# Nanobody Recognition of an Aromatic, Charge-Flanked Helical Site on Ribosomal Protein S30

## The site and the starting contacts

The target was 30S ribosomal protein S30 from unclassified Gammaproteobacteria; the sequence used may be one domain of it. The binder was a nanobody, a single antibody domain that reaches its target through three loops, CDR1 to CDR3. All structures and outcomes below were computed; none was measured in an experiment. Both chains are numbered sequentially, not by an antibody scheme.

Target sequence: MLIAIQSRGFSLTPALRAYVQNRLGFTLTRGADRVRRIDVRLSDVNGPRGGDDKRCLIVVKLQGLANVVIEDTQSDLYTAIDRAAARAGRTLKRRLTLLTTVRRSNSVPHVDQGAAGL

Starting nanobody: QVKLQESGGGLVQPGGSLRLSCASSVPLSRLRTMGWYRQAPGKQRELVAGIFLDGGTFYADSVKGRFTISRDDAKNTVFLQMNSLTTEDTAVYYCNALLPSPGDGDGYWGQGTQVTVSS

Backbone model:
Amino acid sequence: MLIAIQSRGFSLTPALRAYVQNRLGFTLTRGADRVRRIDVRLSDVNGPRGGDDKRCLIVVKLQGLANVVIEDTQSDLYTAIDRAAARAGRTLKRRLTLLTTVRRSNSVPHVDQGAAGL
Amino acid sequence: QVKLQESGGGLVQPGGSLRLSCASSVPLSRLRTMGWYRQAPGKQRELVAGIFLDGGTFYADSVKGRFTISRDDAKNTVFLQMNSLTTEDTAVYYCNALLPSPGDGDGYWGQGTQVTVSS
Repeated sequence: MLIAIQSRGFSLTPALRAYVQNRLGFTLTRGADRVRRIDVRLSDVNGPRGGDDKRCLIVVKLQGLANVVIEDTQSDLYTAIDRAAARAGRTLKRRLTLLTTVRRSNSVPHVDQGAAGL
Repeated sequence: QVKLQESGGGLVQPGGSLRLSCASSVPLSRLRTMGWYRQAPGKQRELVAGIFLDGGTFYADSVKGRFTISRDDAKNTVFLQMNSLTTEDTAVYYCNALLPSPGDGDGYWGQGTQVTVSS
């Protein structure tokens, strides 16, 4: 799985790079054969002013499907990475399930438990 | 400050098994990730296996299916069960821990434990 990582406003340390690569590898194992490339951008939006200012942008580029684009912002960079990766994994799983359902319309009817909450 | 102590290395024949331990001076709940790296002579250090705070695991392709990482929070210890060892697994194995702080750089490293697989 090809993962490209860029940072803005701080250095991309070896530990941070490894964390992103391993988190995405763990989270996106399902559907990995459809993943062409993952682009990750890490940034510090507010710098020294503080707040929820650590941003993780993940773009999962898929073969034959629209990209999955997730952005998460937190006060802690590792938390932003964790949450963005989890959201990307859920979105990818949902799209692959929907693709299978549409292309296999002669399957036994099944109620979709999608996340259409209040 | 985190201190890591590896143990369980040694000499084993091909096809054998070893279990490595890494004891942490702090509760594992304070660590974002723990893992094992290895370095063979003349080669760069490489990832072997890791475990996240939430219990998710990851492995290098070369060890997948043969090695298992686990954690015991009550003992502040991470284990690496190594089965079906080959001579290519011979290396110094290092424990690594990452705190959830951006100031930690590469995190914390143990001193390493030697694993030698030799007939």

The site posed a mixed chemical problem. Its core was aromatic, with Tyr19 and Phe26 on one target helix and Tyr78 on another, and such rings reward close nonpolar packing. Around them sat charges of both signs: Arg23 on one side, Asp76 and Asp82 on the other. A binder therefore had to cover greasy rings while placing each charge near its opposite.

In the starting model, binder Arg32 in CDR1 packed against Tyr19 and Tyr78 and formed salt bridges with Asp76 and Asp82. In CDR2, Phe52 lay against Tyr19, Asn22, Arg23 and Phe26, Asp54 paired with Arg23, and Phe58 covered Asn22. In CDR3, Leu98 packed on both tyrosines, while Asp106 contacted Pro14 and hydrogen-bonded to the backbone of Ala15.

Each trial was compared with the best design so far, called the template.

## The CDR2 face and the CDR3 tip

Trial 1 combined F52Q, D54Q and T57I in CDR2 with D106L in CDR3. Predicted affinity for the variant went down, and the starting design remained the template. Phe52 had covered four target residues, Asp54 had paired with Arg23, Thr57 had only grazed Phe26, and Asp106 had held the Pro14 and Ala15 edge. The variant's modelled pose was too uncertain to show what replaced these contacts. A plausible reason is that glutamine offers neither the ring of Phe52 nor the charge of Asp54, but the four edits cannot be separated.

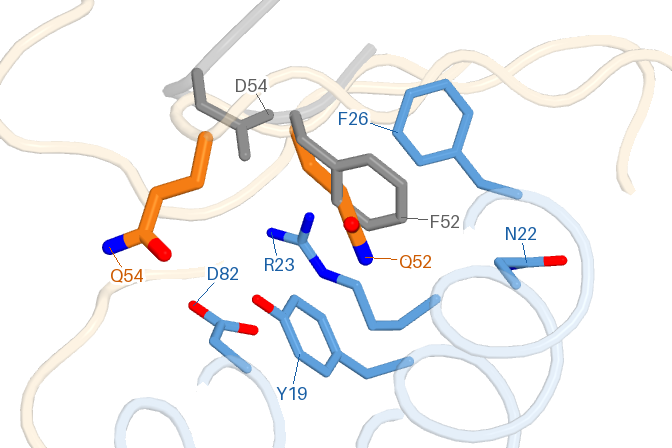
Close-up of F52Q and D54Q laid onto the earlier design's pose, with old side chains gray, new ones orange, and target residues Tyr19, Asn22, Arg23, Phe26 and Asp82 blue. Dashes in these pictures mark polar contacts in a single prediction; some don't hold up in repeat predictions, and the text doesn't count them.

Trial 2 paired G103I with G107P, both in CDR3. The variant looked like a better predicted binder than the running best, by a plain margin, and became the template. Gly103 had made no steady target contact, whereas Ile103 packed on Phe10 and Lys54. The backbone of Pro102 also gained a hydrogen bond with the backbone of Leu77, and position 107 lost a slight contact with Ala15. The new nonpolar side chain probably helped by covering surface that glycine had left bare, although the share due to G107P is unknown.

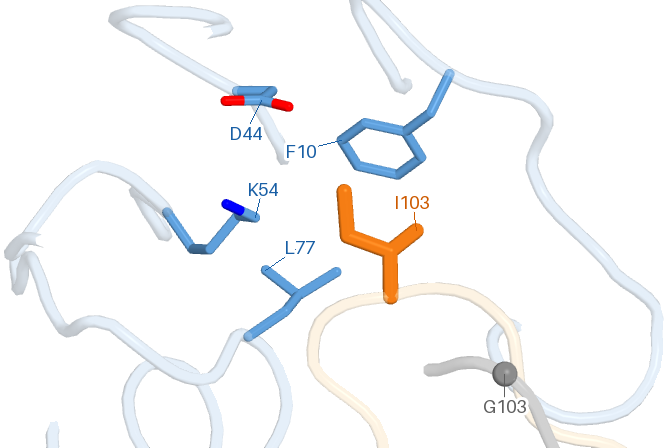
Close-up of G103I, with the old binder laid onto the new pose and target residues Phe10, Asp44, Lys54 and Leu77 drawn.

Trial 3 introduced F52P and G56E in CDR2, with S101V and I103L in CDR3. Our model suggested that this combination strongly hindered recognition of the target, so the template stood. Before the change, Phe52 spanned Tyr19, Asn22, Arg23 and Phe26, and Ile103 packed on Phe10 and Lys54. Gly56 touched Phe26 lightly, as Ser101 did Asp76 and Tyr78. No reliable contacts could be read afterward. Proline lacks an aromatic ring, which may have contributed, but the trial does not apportion the loss.

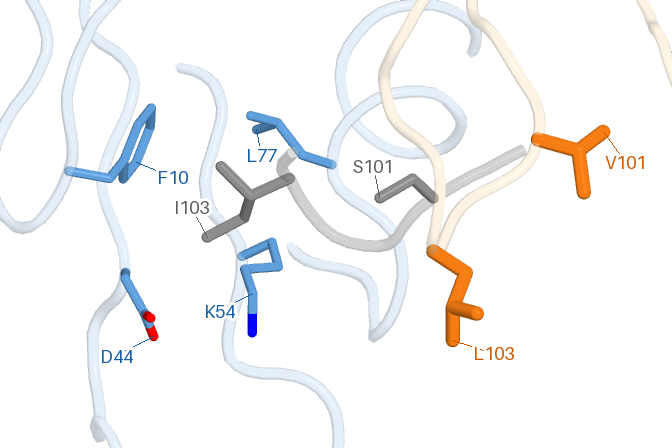
Close-up of I103L and S101V laid onto the earlier design's pose, with target residues Phe10, Asp44, Lys54 and Leu77 drawn.

Trial 4 brought together G56Q, L98K, P102L and G105T. For this variant, the predicted affinity change was a large loss, and the template was kept. Leu98 had been packing on Tyr78, and Pro102 had joined its backbone to that of Leu77. Gly56 and Gly105 had made only slight contacts, with Phe26 and Ala15 respectively. The new arrangement could not be modelled with confidence. One likely factor is the charged lysine in place of a nonpolar leucine beside an aromatic ring, though three other edits came with it.

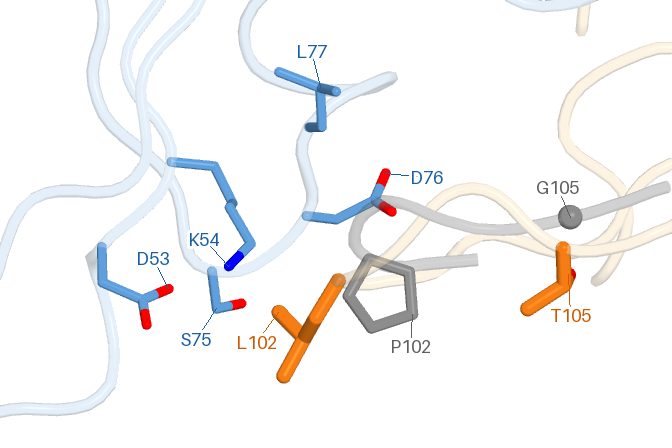
Close-up of P102L and G105T, with target residues Asp53, Lys54, Ser75, Asp76 and Leu77 drawn.

## Positions 101, 56 and 54

Trial 5 made a single edit, S101G, in CDR3. Predicted affinity for the S101G variant stayed about the same, and the template did not change. Both serine and glycine touched Asp76 and Tyr78 only lightly. Elsewhere, binder Thr33 came to pack on Tyr19. The small change at position 101 fits the flat result, but why the added Thr33 contact brought no predicted benefit is not clear from the model.

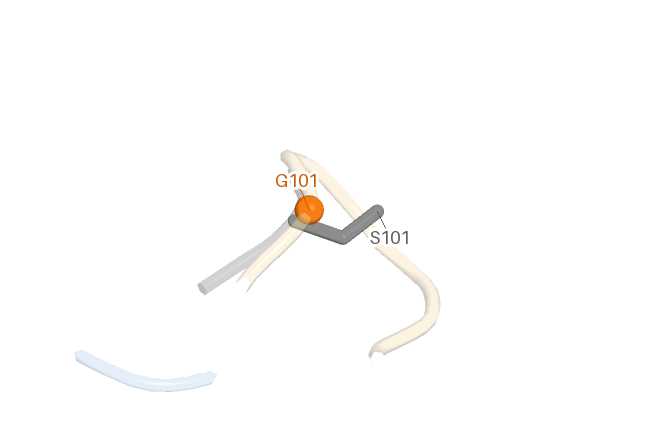
Close-up of S101G, where no target residue is close enough to be drawn.

Trial 6 joined G56R in CDR2 to S101T in CDR3. The variant looked like a far worse predicted binder than the running best, and the template carried on unaltered. Gly56 had brushed Phe26, and Ser101 had lightly touched Asp76 and Tyr78. The variant's placement was too doubtful to reveal new contacts. Arginine adds bulk and positive charge to a loop that already faces target Arg23, so repulsion is a reasonable inference. The contribution of S101T remains unresolved.

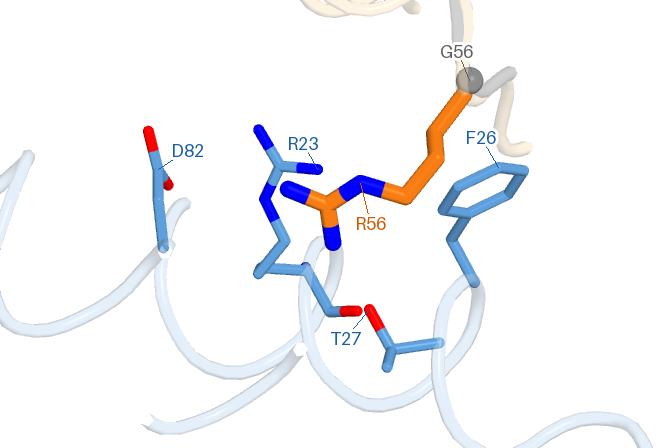
Close-up of G56R laid onto the earlier design's pose, with target residues Arg23, Phe26, Thr27 and Asp82 drawn.

Trial 7 tested D54R alone. Our model suggested that D54R strongly hindered recognition of the target, and the template was retained. Asp54 had formed a salt bridge with target Arg23. With arginine there, the model gave no dependable interface. Because this was the only edit, the predicted loss belongs to it, and the likely reason is simple: an attraction between opposite charges was replaced by two positive charges in the same area.

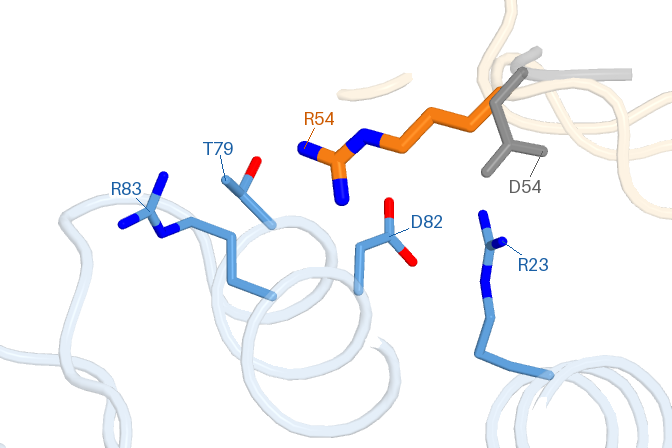
Close-up of D54R laid onto the earlier design's pose, with target residues Arg23, Thr79, Asp82 and Arg83 drawn.

## CDR1 and its CDR3 neighbors

Trial 8 combined T33V in CDR1 with P100H, G105A and D106E in CDR3. For this variant, the model gave a plain gain in predicted affinity, and it became the new template. Thr33 had touched Tyr19 lightly, while Val33 packed on it. His100 gained a slight contact with Asp76, and Ala105 kept the light touch on Ala15 that Gly105 had made. Neither Asp106 nor Glu106 held a steady target contact in these models. The backbone hydrogen bond between Pro102 and Leu77 was lost. Better nonpolar cover of Tyr19 by valine may explain part of the gain, but the edits were not separated.

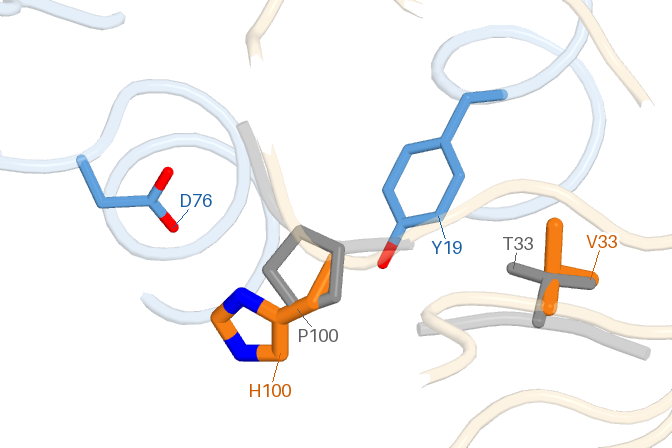
Close-up of T33V and P100H, with target residues Tyr19 and Asp76 drawn.

Trial 9 paired R32G with I103V. Predicted affinity for the variant went down sharply, and the template stayed in place. Arg32 had packed on Tyr19 and Tyr78 and formed salt bridges with Asp76 and Asp82. Ile103 had packed on Leu77, with its backbone hydrogen-bonded to Tyr78. None of this could be traced with confidence in the variant. Glycine has no side chain to cover the tyrosines, which probably mattered, but the effect of the milder I103V edit cannot be excluded.

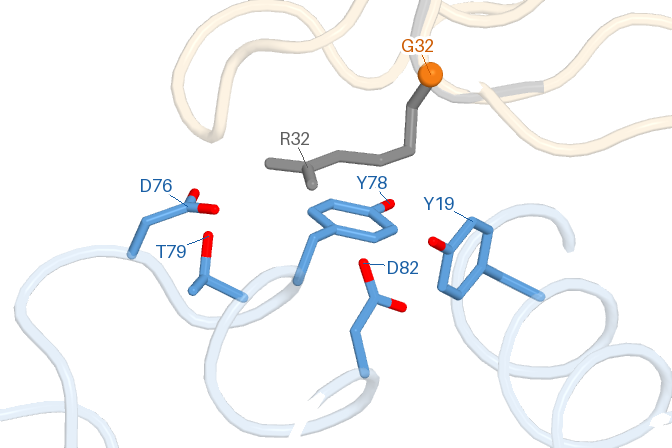
Close-up of R32G laid onto the earlier design's pose, with target residues Tyr19, Asp76, Tyr78, Thr79 and Asp82 drawn.

Trial 10 changed only one CDR2 residue, G56D. The G56D variant looked like neither a better nor a worse predicted binder than the running best, so the template was left alone. Gly56 had only skimmed Phe26, whereas Asp56 formed a salt bridge with Arg23. An added salt bridge might be expected to help. One possible reason that it did not is that Arg23 already had an acidic partner in Asp54, making a second one largely redundant.

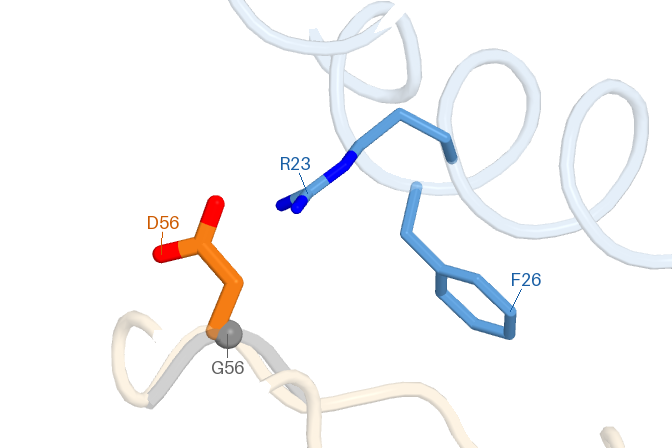
Close-up of G56D, with target residues Arg23 and Phe26 drawn.

Trial 11 put larger aromatic residues at four positions: V33W, L98Y, H100W and I103F. Our model suggested that the set strongly hindered recognition of the target, and the template persisted. Val33 had packed on Tyr19, Leu98 on Tyr78, and Ile103 on Leu77 with a backbone hydrogen bond to Tyr78. His100 had made light contact with Asp76. The variant had no trustworthy pose. Crowding is the likeliest inference, since every edit added bulk, but no single position can be blamed.

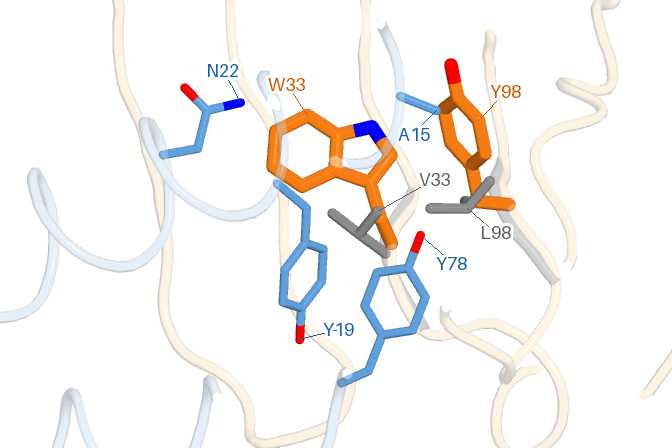
Close-up of L98Y and V33W laid onto the earlier design's pose, with target residues Ala15, Tyr19, Asn22 and Tyr78 drawn.

Trial 12 returned to S101G, now in the template from trial 8. For S101G in this setting, the model gave a large gain in predicted affinity, and the variant became the template. Ser101 had made no steady target contact here, and Gly101 made only a slight one with Asp76. That is too little to explain so large a change. The same edit had been neutral in trial 5, so its predicted value seems to depend on the surrounding residues. Glycine's greater backbone freedom may have helped the altered loop settle, but the contacts do not show this.

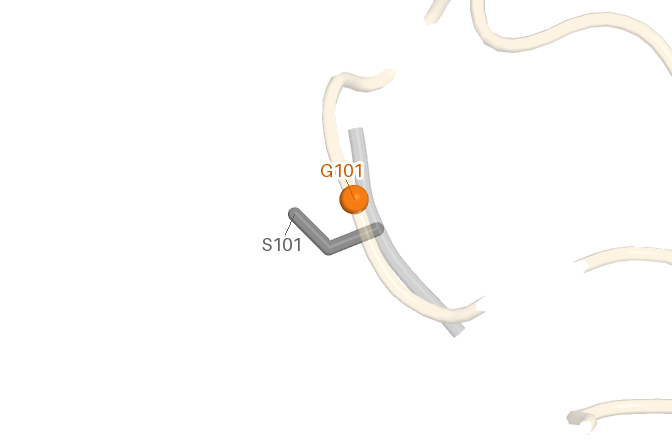
Close-up of S101G in the later template, where no target residue is close enough to be drawn.

Trial 13 made the single CDR1 edit R32L. Predicted affinity for the R32L variant stayed about the same, and the template was not replaced. Arg32 had formed a salt bridge with Asp76 and packed on Tyr78. Leu32 kept the Tyr78 packing but could not form the salt bridge. Meanwhile, His100 gained packing and a hydrogen bond with Asp76, and the backbone bond from Ile103 to Tyr78 disappeared. The flat result plausibly reflects this exchange, with nonpolar cover retained and His100 taking over at Asp76.

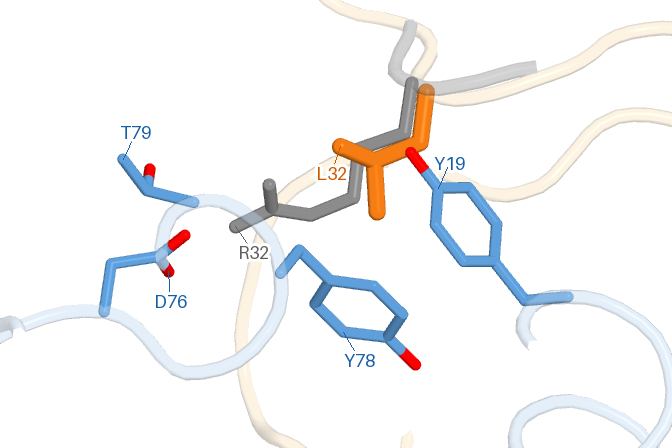
Close-up of R32L, with target residues Tyr19, Asp76, Tyr78 and Thr79 drawn.

## The aromatic core and the position 105 edge

Trial 14 combined D54Y, L98V, I103F and D104S. The variant looked like a far worse predicted binder than the running best, and the template held. Asp54 had been paired with Arg23 and Leu98 packed on Tyr78. Ile103 had covered Phe10, Lys54 and Leu77 while its backbone bonded to Tyr78, and Asp104 had lightly touched Thr13. The new contacts were not resolved. Tyrosine cannot supply the negative charge that Asp54 offered Arg23, a probable contributor among four inseparable edits.

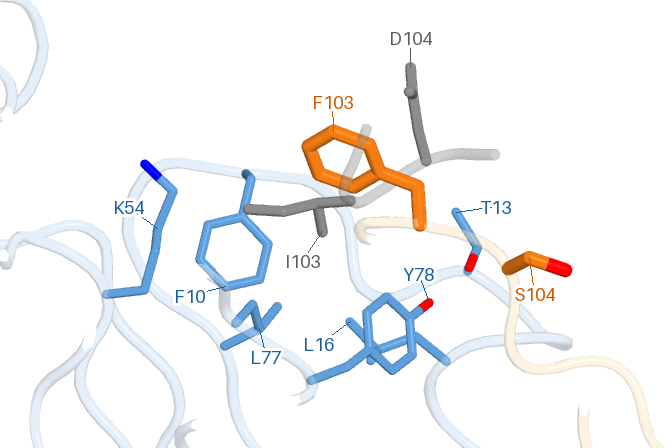
Close-up of I103F and D104S, with target residues Phe10, Thr13, Leu16, Lys54, Leu77 and Tyr78 drawn.

Trial 15 joined F52Y and T57V in CDR2. Our model suggested that the pair did not appreciably affect recognition of the target, and the template remained as it was. Tyr52 preserved the packing of Phe52 on Tyr19, Asn22 and Arg23, and its side chain added hydrogen bonds to the backbone of Tyr19 and Arg23. Val57 touched Phe26 as lightly as Thr57 had. Retaining an aromatic ring likely preserved the main contact. Why the extra hydrogen bonds gave no predicted advantage is not evident.

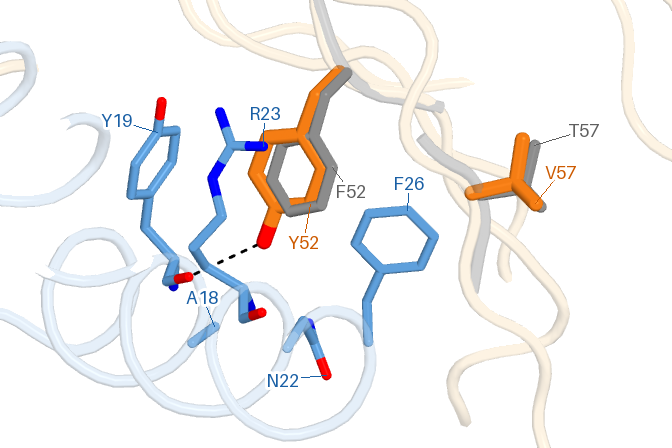
Close-up of F52Y and T57V, with target residues Ala18, Tyr19, Asn22, Arg23 and Phe26 drawn.

Trial 16 made one CDR3 edit, A105F. For A105F, the model returned a large loss in predicted affinity, and the template was unchanged. Ala105 had touched Ala15 lightly, but Phe105 found no steady target contact, and the backbone hydrogen bond from Ile103 to Tyr78 was lost. The edit stood alone, so the predicted penalty is its own. A large ring without a partner probably disturbed the loop.

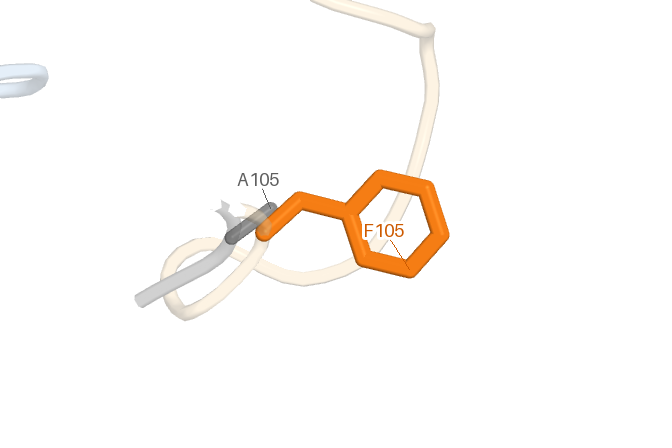
Close-up of A105F, where no target residue is close enough to be drawn.

Trial 17 combined V33L, F52W, F58L and A105R. Predicted affinity for the variant went down by a large margin, and the template was preserved. Val33 had packed on Tyr19, Phe52 on Tyr19, Asn22 and Arg23, and Phe58 on Asn22, while Ala105 only grazed Ala15. The variant's interface was not reliably defined. Three of the four edits enlarged or lengthened a side chain, so poor fit is a fair inference, with no means of assigning it to one site.

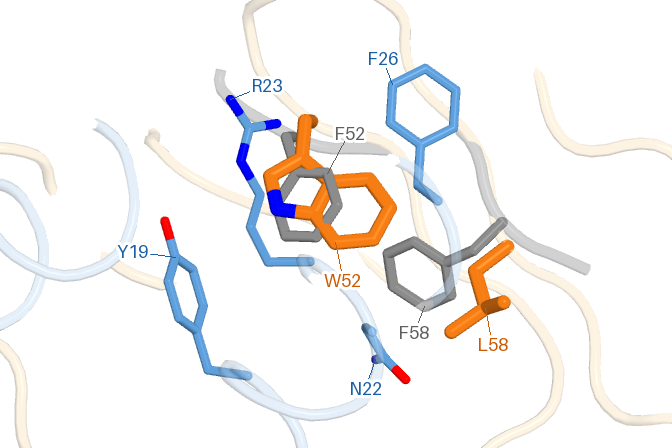
Close-up of F52W and F58L, with target residues Tyr19, Asn22, Arg23 and Phe26 drawn.

Trial 18 paired F52L with L98R. The variant looked like a far worse predicted binder than the running best, and the template was again kept. Phe52 had packed on Tyr19, Asn22 and Arg23, and Leu98 on Tyr78. What followed could not be modelled clearly. Leucine removes the ring at position 52, and arginine puts a charge where a nonpolar residue had met Tyr78. Either change could plausibly weaken the aromatic core, and the trial does not distinguish them.

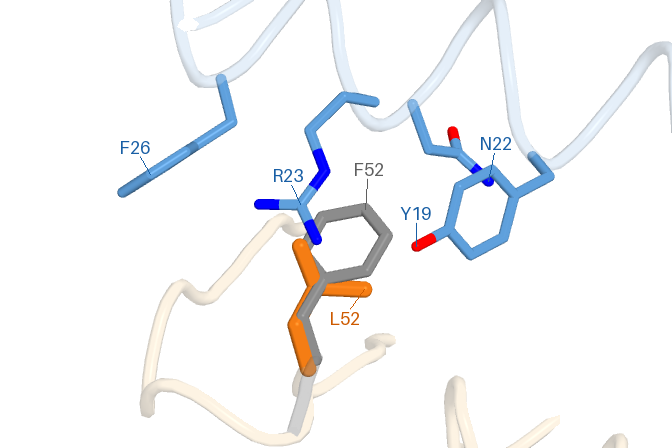
Close-up of F52L laid onto the earlier design's pose, with target residues Tyr19, Asn22, Arg23 and Phe26 drawn.

## The resulting interface

The overall best design was the variant from trial 12. It differed from the start by T33V, P100H, S101G, G103I, G105A, D106E and G107P, and was predicted to be a far better binder, with a confidently modelled interface.

Final nanobody: QVKLQESGGGLVQPGGSLRLSCASSVPLSRLRVMGWYRQAPGKQRELVAGIFLDGGTFYADSVKGRFTISRDDAKNTVFLQMNSLTTEDTAVYYCNALLHGPIDAEPYWGQGTQVTVSS

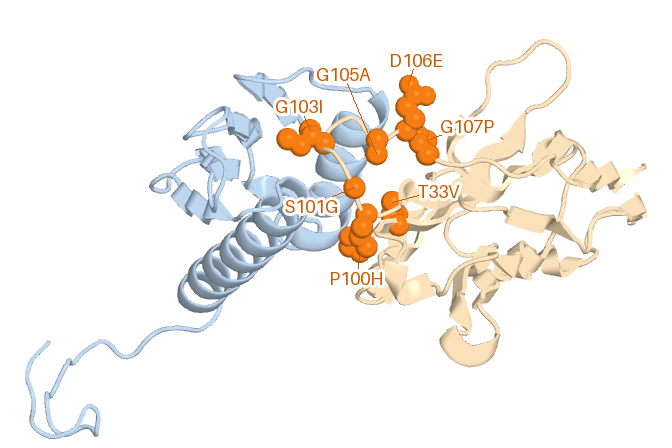
The whole final complex, with the target pale blue, the binder pale orange, and side chains that differ from the start shown as orange spheres.

## What this site asks of a binder

The predictions favored an aromatic residue at position 52, set against Tyr19, Asn22 and Arg23. Phenylalanine served well, and tyrosine was neutral alongside T57V. Glutamine, proline, tryptophan and leucine all appeared in losing combinations. Phe58, over Asn22, was also best kept, though its replacement was tested only within a group.

Position 54 called for a negative charge facing Arg23. This is among the firmest lessons, because D54R alone brought a large predicted loss. A second acid at position 56 added nothing measurable in the model, and glycine there remained suitable; Arg, Gln and Glu occurred only in losing groups.

Against Tyr19 and Tyr78, the predictions favored compact nonpolar side chains: valine at 33 and leucine at 98. Lysine, arginine, tyrosine and valine at 98 all accompanied large losses, always with other edits. Position 32 needed a side chain that covers Tyr78. Arginine also paired with Asp76, but leucine was predicted to do equally well.

In CDR3, isoleucine at 103 suited the patch formed by Phe10, Lys54 and Leu77. Leucine, valine and phenylalanine fared poorly there, though never in isolation. Position 105 was best kept small, as A105F alone showed. Glycine at 101 was favored in the final setting but neutral in an earlier one, a reminder that an edit's predicted value can depend on its neighbors.

The main things to avoid were positive charge facing Arg23, charge in place of nonpolar cover on Tyr78, and bulk at position 105.